Side-chain replacements in a nanobody designed against riboflavin kinase

The target is riboflavin kinase from Candida glabrata.

Target sequence: MTVRDVDVPIPEQPGAPYPIVTKCCDIVCGFGRGSSELGIPTANVPVDQLPEVVNKLELGVYFGYAKVTPVAHDLEQVEREDGRVVSYNYGSHLEEDNGDLEVLPVVLSVGKNPFYHNDFKTVEIHILHDFKSTFYGAKIKFNILGYVRPELDYTSKEALIEDIKTDIEISKQVLDTEPYRAHMAELLK

Starting nanobody, numbered sequentially along the chain: EVQLVESGGGVVQPGGSLRLSCAASGFTRRFYRESWVRQAPGKGPEWVSSISGSDGTTLYADSVKGRFTISRDNSKNTLYLQMNSLRPEDTALYYCAKERLTWNGILTYSSQGTLVTVSS

Here is the predicted structure of the unmutated complex.
């Protein structure tokens, strides 16, 4: 059903401006509700913790690798601006034997802040892994290795979900090639 | 840049009718959802009506059902609210809100509003 009217070639290996490698960043709760419907844990990262080059990226969908690290901290409940209460466990429930702490593939979106039009970007990271719990408050280190497509508009959630599935499939295929897989090492330092 | 411009407000007697318009520019694709909201003097915003971008399903607040009709003309990128059988309690600033659905969630745009006054 979704008409994906874009065909962006992806290079055989990362080229400028990629790789973009981050420091360890905070994982915070997101602004919207759509990502939980995918069954994929979401990690929102404050854009002010990212390299300035991220501010120059086109809005759209990107891919890379990430590693999540727990933080020793008391559990807390945090209220979002929309009134929802979110549990911050700082990664205390991440399970090494489930692969939760490995370097994992991601698909990420550079988009607009839903509360501030035109001038603010958001970065939302979908880690391609089946976590058993949330991990707000943990740290995430990641890289951005390439671009999948520009931002699109949807009139139905079903159309959005179909495009996200396509984004995931493209990203998995590219990341599982040696030139891209080699960049996992950047996240082990 | 998406801009919303509304028109059609004014003063009308009880029982009268008005038609509000809200035209969008700077966005040529269809919005996910389009809505009318009103704010009476000294009160908070009150949702009035919505229309879906996917199938055109309409919804109305109980206070306006049977009197107000939401519609849109996609060729003019314009949202309408036909208000019939107006009452003094319908007096408010009326504005439209339009939503885009993207990967990162809902992005909402609002107009500045047009005053509707229902008085004898």
């Amino acid at each position: 059903m979704t008409v994906r009217d874009v065909d962006v070639p992806i290079p055989e290996q990362p080229g400028a401006p990629y790789p973009i490698v981050t420091k360890c960043c905070d994982i915070v709760c997101g602004f919207g509700r759509g990502s939980s419907e995918l069954g994929i844990p979401t990690a929102n990262v404050p854009v002010d913790q990212l390299p300035e080059v991220v501010n120059k990226l086109e809005l759209g969908v990107y891919f890379g690798y990430a590693k999540v690290t727990p933080v020793a901290h008391d559990l807390e409940q945090v209220e979002r601006e929309d009134g929802r209460v979110v549990s911050y466990n700082y990664g205390s429930h991440l399970e090494e034997d489930n692969g939760d702490l490995e370097v994992l593939p991601v698909v990420l979106s550079v988009g607009k802040n839903p509360f501030y039009h035109n001038d603010f970007k958001t970065v939302e990271i979908h880690i391609l892994h089946d976590f058993k719990s949330t991990f707000y408050g943990a740290k995430i280190k990641f890289n951005i290795l390439g671009y999948v497509r520009p931002e699109l508009d949807y009139t139905s959630k079903e159309a959005l979900i179909e495009d996200i599935k396509t984004d995931i499939e493209i990203s998995k295929q590219v990341l599982d090639t040696e030139p891209y897989r080699a960049h996992m090492a950047e996240l082990l330092k | 840049e998406v801009q919303l411009v509304e028109s059609g407000g004014g003063v009308v007697q009880p029982g009268g009718s008005l038609r509000l318009s809200c035209a969008a520019s700077g966005f040529t694709r269809r919005f996910y959802r389009e809505s009318w909201v009103r704010q009476a003097p000294g009160k908070g915003p009150e949702w009035v009506s919505s229309i879906s971008g996917s199938d055109g399903t309409t919804l109305y607040a109980d206070s306006v059902k049977g009197r107000f009709t939401i519609s849109r003309d996609n060729s003019k990128n314009t949202l309408y609210l036909q208000m019939n059988s107006l009452r003094p309690e319908d007096t408010a600033l009326y504005y439209c809100a339009k939503e885009r659905l993207t990967w990162n969630g809902i992005l909402t745009y609002s107009s500045q509003g047009t005053l509707v006054t229902v008085s004898s």

All structures and outcomes described here come from computation, and none has been measured.

The first variant carries W103R and ranks about level with the starting design, which remains the template, the best design so far and the parent of the next variant. The nanobody's Trp103 lies against target residues Val61, Ser109 and Ile164. Arginine gives up Val61 and approaches the like charge of target Arg149, but forms a salt bridge with target Asp167. These gains and losses may roughly cancel.

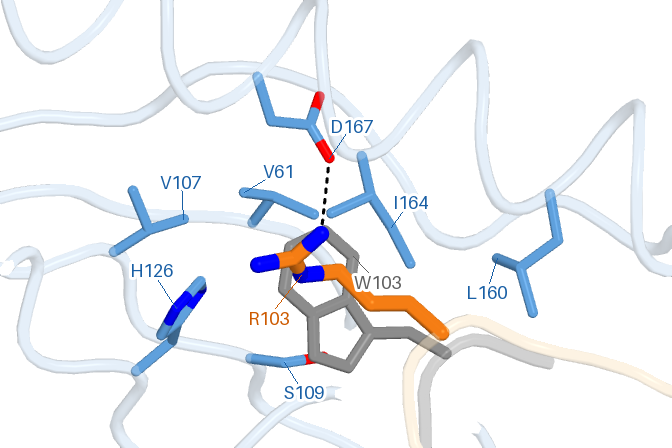
W103R, with the old side chain in gray, the new one in orange, and target residues including Val61, Ile164 and Asp167 in blue. Here and below, any dashes link polar atoms that lie close in one sampled model; some don't hold up in repeat predictions, and the text doesn't count them.

With R100K and N104T together, predicted binding is essentially unchanged, and the template stays. Arg100 forms salt bridges with target Glu151 and Asp153, whereas lysine reaches only Glu151. Threonine exchanges the hydrogen bonds of Asn104 to target Ser109 and Thr122 for one to Glu124. The nanobody also shifts, losing a backbone hydrogen bond to target Tyr154, and new contacts at its amino terminus may partly compensate.

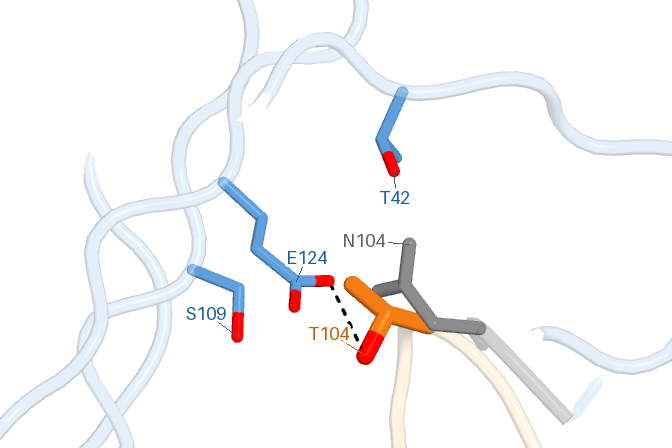
N104T near target Thr42, Ser109 and Glu124, with the old binder laid onto the new pose.

The variant combining R29N and L101V ranks lower. In the template, Arg29 pairs with target Asp153, while Leu101 rests against target Tyr154, Lys157 and Leu160 and makes the backbone hydrogen bond to Tyr154. The variant docks differently, with Asn29 beside target Asp82 and Val101 beside target Arg33 and Pro114. Valine may be too short to fill the leucine site, although either replacement could be responsible.

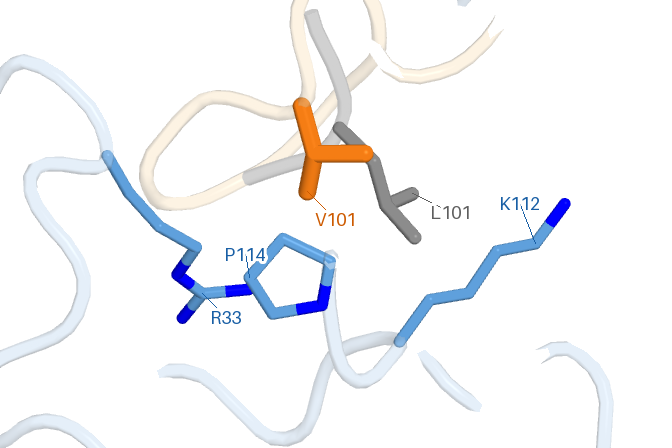
L101V near target Arg33, Lys112 and Pro114, with the old binder laid onto the new pose.

L101S alone is strongly disfavored by the calculation, which no longer places the nanobody with any confidence. Small, polar serine offers little to replace the packing of leucine against an aromatic ring and neighboring hydrocarbon chains. This suggests that Leu101 anchors the interface.

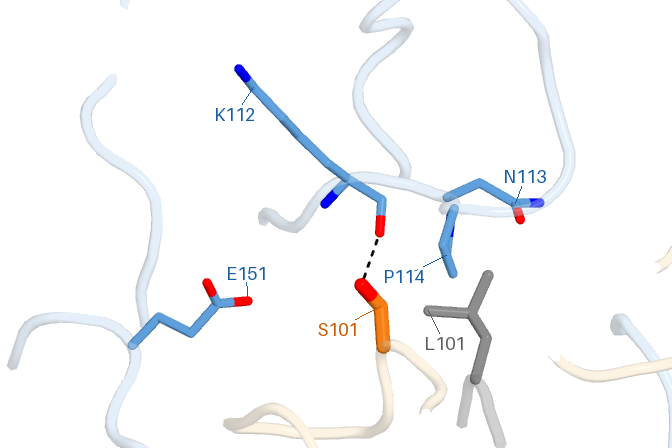
L101S with target Lys112, Pro114 and Glu151, the old binder being superposed on the new pose.

L101E comes out behind in the prediction. The nanobody adopts another pose, in which glutamate forms a salt bridge with target Arg33. Burying a carboxylate is costly, so the site beside target Tyr154 and Leu160 probably cannot accept it, and the new ion pair appears to be a poor substitute.

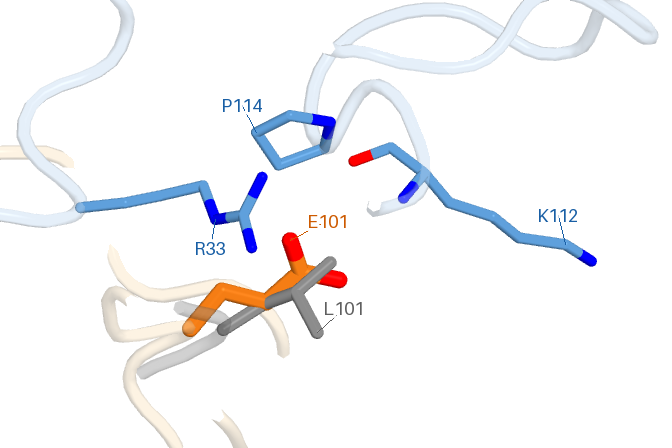
L101E with target Arg33, Lys112 and Pro114, the old binder being superposed on the new pose.

The pair R30K and N104Q improves predicted binding, and this variant becomes the template. Glutamine, one methylene longer than asparagine, keeps the hydrogen bonds to target Ser109 and Thr122, adds others to their backbone, and lies against Ser109 and Glu124. Its extra reach seems to suit these target strands. Lys30 also settles against target Thr155, which arginine only grazed, so this comparison cannot divide the credit.

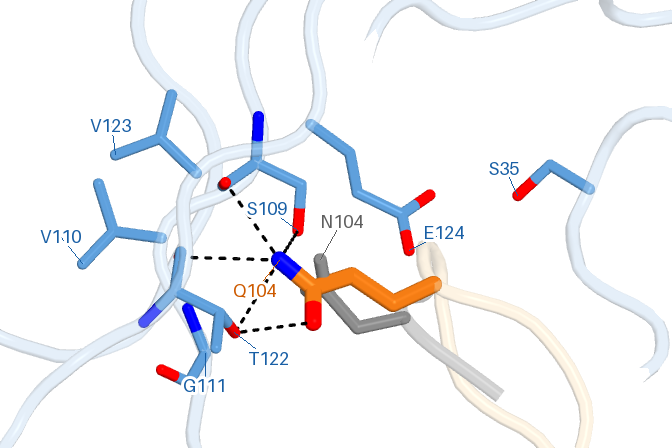
N104Q among target Ser109, Thr122 and Glu124.

Introducing R100N with L101M is expected to reduce affinity sharply. No reliable pose emerges, so the new contacts cannot be read. Asparagine lacks the charge that paired with target Glu151 and Asp153, and flexible methionine may fit the leucine site less snugly. Disturbing adjacent points of attachment together plausibly accounts for the size of the loss.

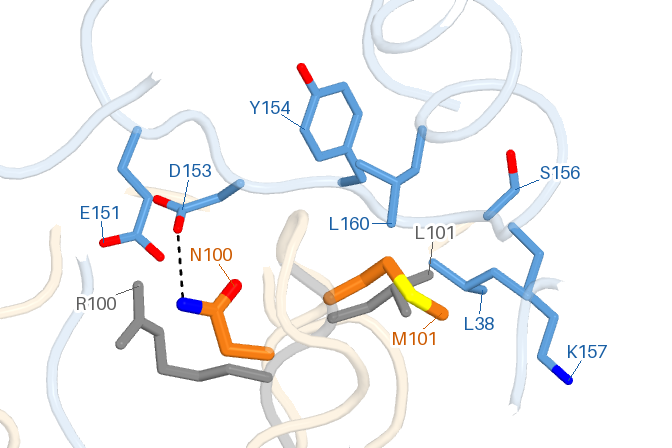
R100N and L101M beside target Glu151, Asp153, Tyr154 and Leu160.

A variant with Q104N and L107E ranks below the template. Asparagine bonds to target Ser109 and Glu124, but loses Thr122 and the backbone hydrogen bonds that glutamine made. Glu107 still touches target Pro114, now setting a charge beside a nonpolar ring. Either change could contribute to the decline.

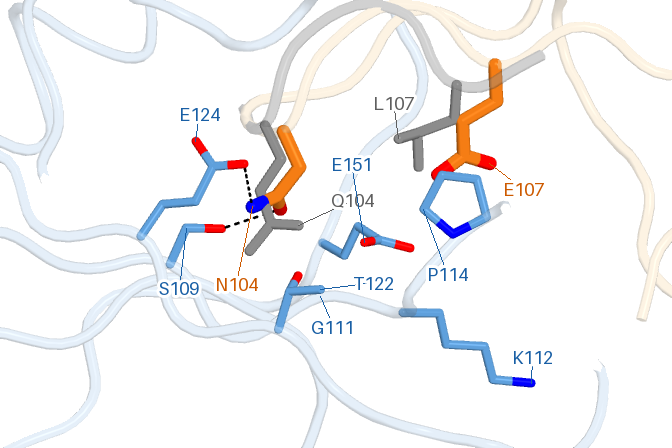
Q104N and L107E with target Ser109, Pro114, Thr122 and Glu124.

F27R together with Y32F comes out slightly ahead, and both replacements enter the template. Position 27 makes no lasting contact with the target before or after. Phe32 retains the contacts of tyrosine with target Thr155 and Lys157 and adds Ser156. Removing the hydroxyl may let the ring sit more comfortably, though an indirect effect of Arg27 is possible.

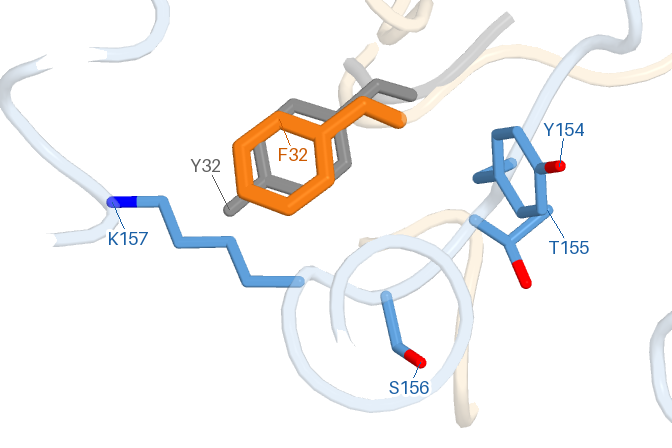
Y32F beside target Thr155, Ser156 and Lys157.

The reversions K30R and F32Y slightly reduce predicted binding. Arg30 leaves target Thr155 to form hydrogen bonds with Met1 and Thr2 at the target's amino terminus, and Tyr32 loses the contact with target Ser156. The result is consistent with a small preference for phenylalanine, but does not isolate it.

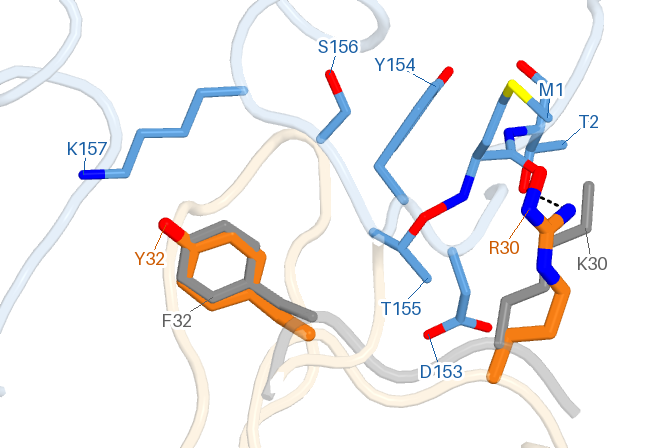
K30R and F32Y with target Met1, Thr2, Thr155 and Lys157.

The calculation disfavors K30G combined with R33L. Glycine has no side chain to lay against target Thr155, and it makes the backbone more flexible. Leucine removes the charge of the nanobody's Arg33, which lay near the target's own Arg33, but finds no stable contact. Any relief of repulsion appears to be outweighed, perhaps by lost packing or an altered loop shape.

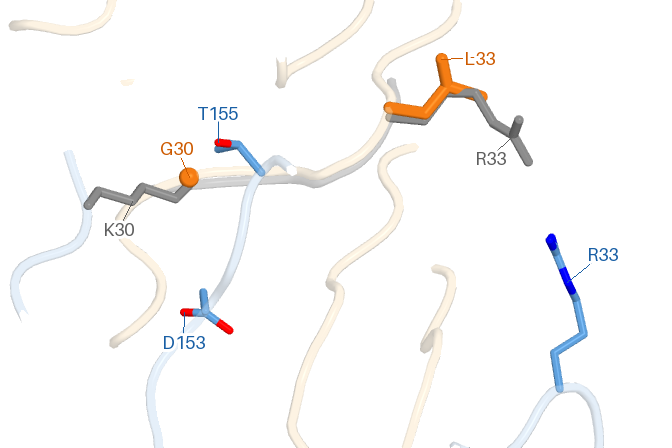
K30G and R33L with target Arg33, Asp153 and Thr155.

Predicted binding is reduced by R100Y with G105S. Tyrosine forfeits the salt bridges to target Glu151 and Asp153 and scarcely reaches the latter. Ser105, like glycine, only brushes target Arg33 and Gly34. Nearby, the nanobody's Trp103 loses its contacts with target Val61, Val107 and Asp167, so both the missing charge and a disturbed binding loop may matter.

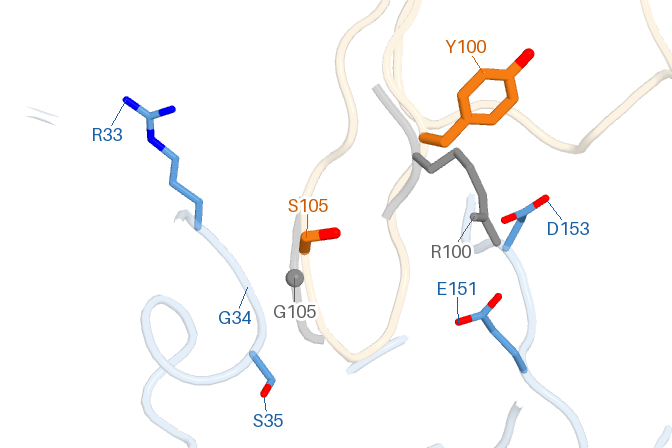
R100Y and G105S with target Arg33, Gly34, Glu151 and Asp153.

The variant bearing E99R and T102N falls far behind in the prediction. Glu99 was only marginally in touch with target Arg33, and arginine makes no steady contact. Thr102 lightly touched the target around Glu151 to Tyr154, whereas asparagine rests on Glu151. These modest differences do not explain so large a loss.

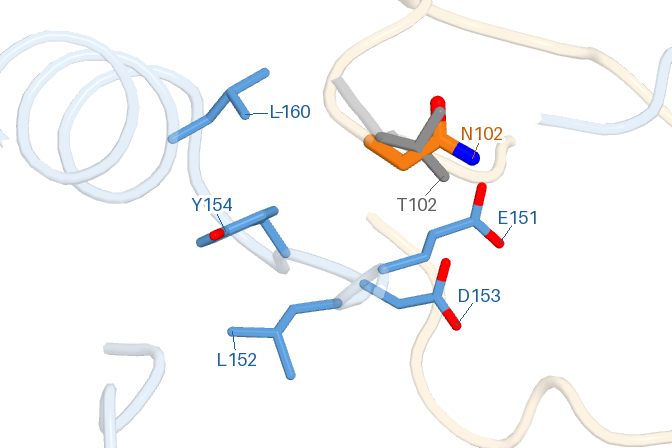
T102N beside target Glu151, Leu152, Asp153 and Tyr154.

L107T ranks slightly higher and is carried into the template. Both side chains lie against target Pro114. Elsewhere, the nanobody's Arg100 gains packing against target Asp153, while its Leu101 loses touch with target Ser156. The smaller threonine may allow the loop to settle a little differently, but the contacts give no clear cause.

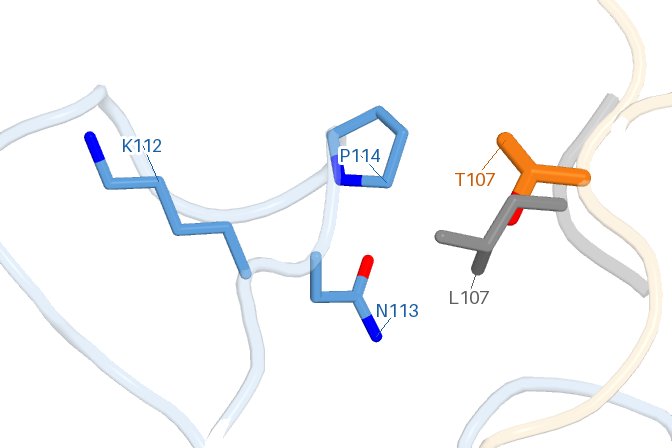
L107T beside target Lys112, Asn113 and Pro114.

Making T28V and G53Y together is expected to reduce affinity. Position 28 stays at the fringe of target Asp153, and Tyr53 now presses against target Thr155, which glycine hardly reached. Added contact is therefore no guarantee of gain. The bulky ring may strain its loop, and the Arg33 side chains of nanobody and target also draw close enough to repel.

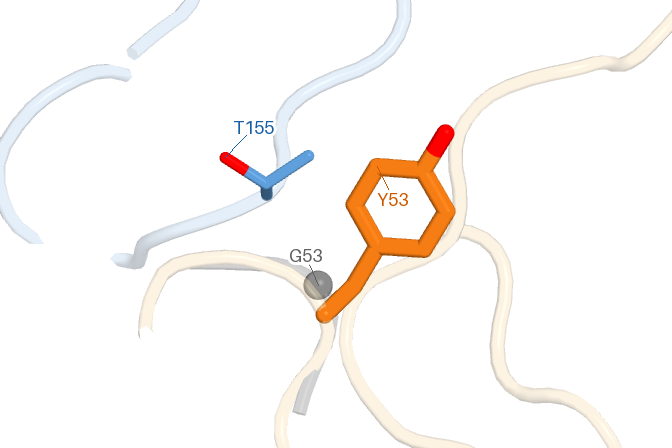
G53Y beside target Thr155.

G53T leaves predicted binding about the same and is not adopted. Threonine, like glycine, only skims target Thr155, while the nanobody's Lys30 trades its packing there for a backbone hydrogen bond with target Asp153. Position 53 thus seems not to require glycine, so the preceding loss more likely reflects the size of tyrosine or the change at 28.

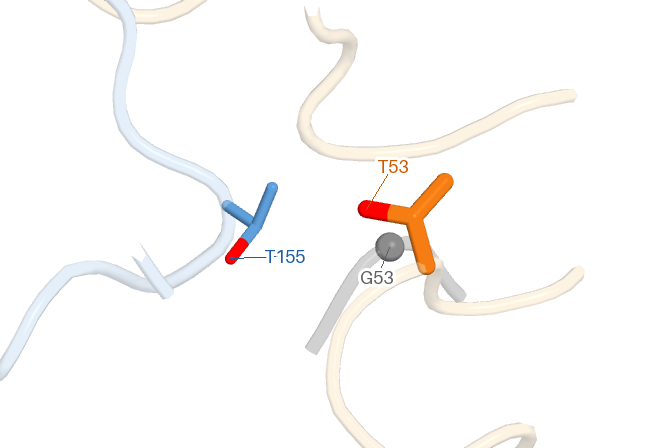
G53T beside target Thr155.

The double replacement T28Y and G105Y ranks far lower. Tyr28 loses even the faint contact of threonine with target Asp153. Where Gly105 grazed target Arg33 and Gly34, Tyr105 spreads over target Lys112, Asn113 and Pro114 and bonds to Thr122. Meanwhile, the nanobody's Trp103 loses target Thr42 and Asp167. Accommodating the ring at 105 may disturb more valuable interactions, although Tyr28 could share the blame.

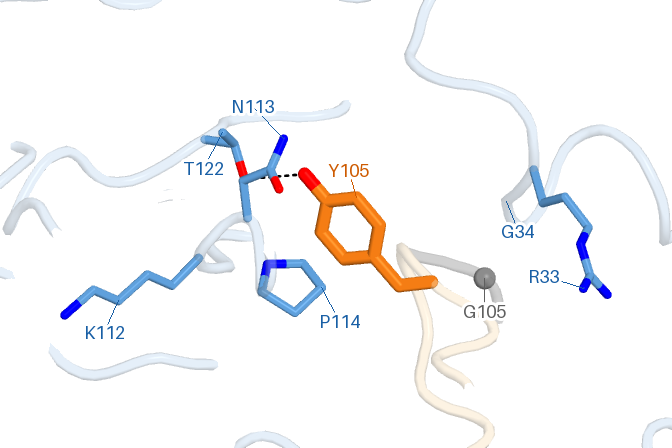
G105Y among target Lys112, Asn113, Pro114 and Thr122.

K30R on its own is neither favored nor disfavored, and the template keeps lysine. Arginine maintains the contact with target Thr155 and adds a hydrogen bond to the backbone of target Met1. If the two residues are equally interchangeable in the earlier templates, then N104Q probably supplies the gain seen with R30K, and F32Y the slight loss seen with K30R.

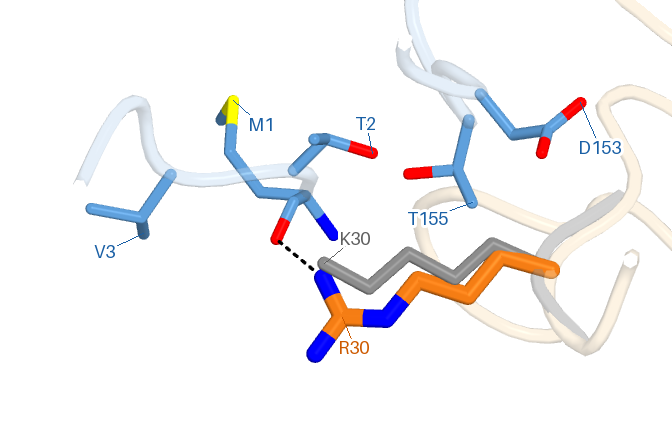
K30R with target Met1, Thr2, Asp153 and Thr155.

The best design overall carries F27R, R30K, Y32F, N104Q and L107T. It ranks far higher than the starting nanobody, and its interface is predicted with confidence.

Final sequence: EVQLVESGGGVVQPGGSLRLSCAASGRTRKFFRESWVRQAPGKGPEWVSSISGSDGTTLYADSVKGRFTISRDNSKNTLYLQMNSLRPEDTALYYCAKERLTWQGITTYSSQGTLVTVSS

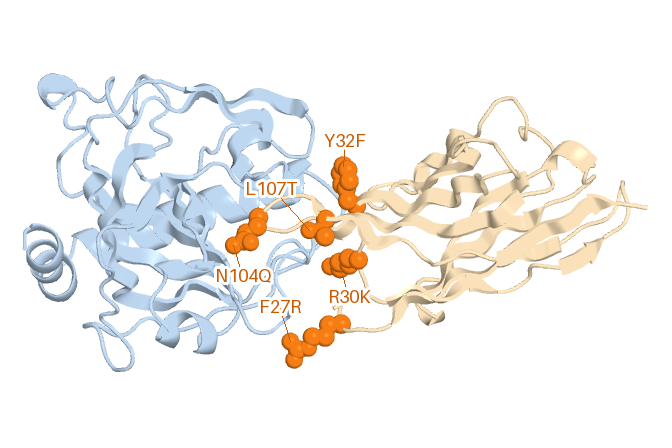
The final complex, with the target in pale blue, the nanobody in pale orange, and side chains that differ from the start as orange spheres.

For this target, the predictions favor an interface built on nanobody residues 100 to 104. Position 100 suits a positive side chain facing target Glu151 and Asp153. Position 101 shows the clearest preference, for leucine against target Tyr154, Lys157 and Leu160. Position 103 accepts tryptophan or arginine, both long enough to lie against target Ile164 and bond to Asp167. At 104, glutamine appears preferable, probably because its amide reaches the backbone of target Ser109 and Thr122.

Around this core, the predictions favor lysine or arginine at 30 and, tentatively, phenylalanine at 32, facing target Thr155 to Lys157, with threonine at 107 beside target Pro114. They argue against serine or glutamate at 101. Less certainly, because the evidence comes from paired replacements, they also discourage a neutral residue at 100, glycine at 30, tyrosine at 53, a side chain at 105, and the combination of E99R with T102N.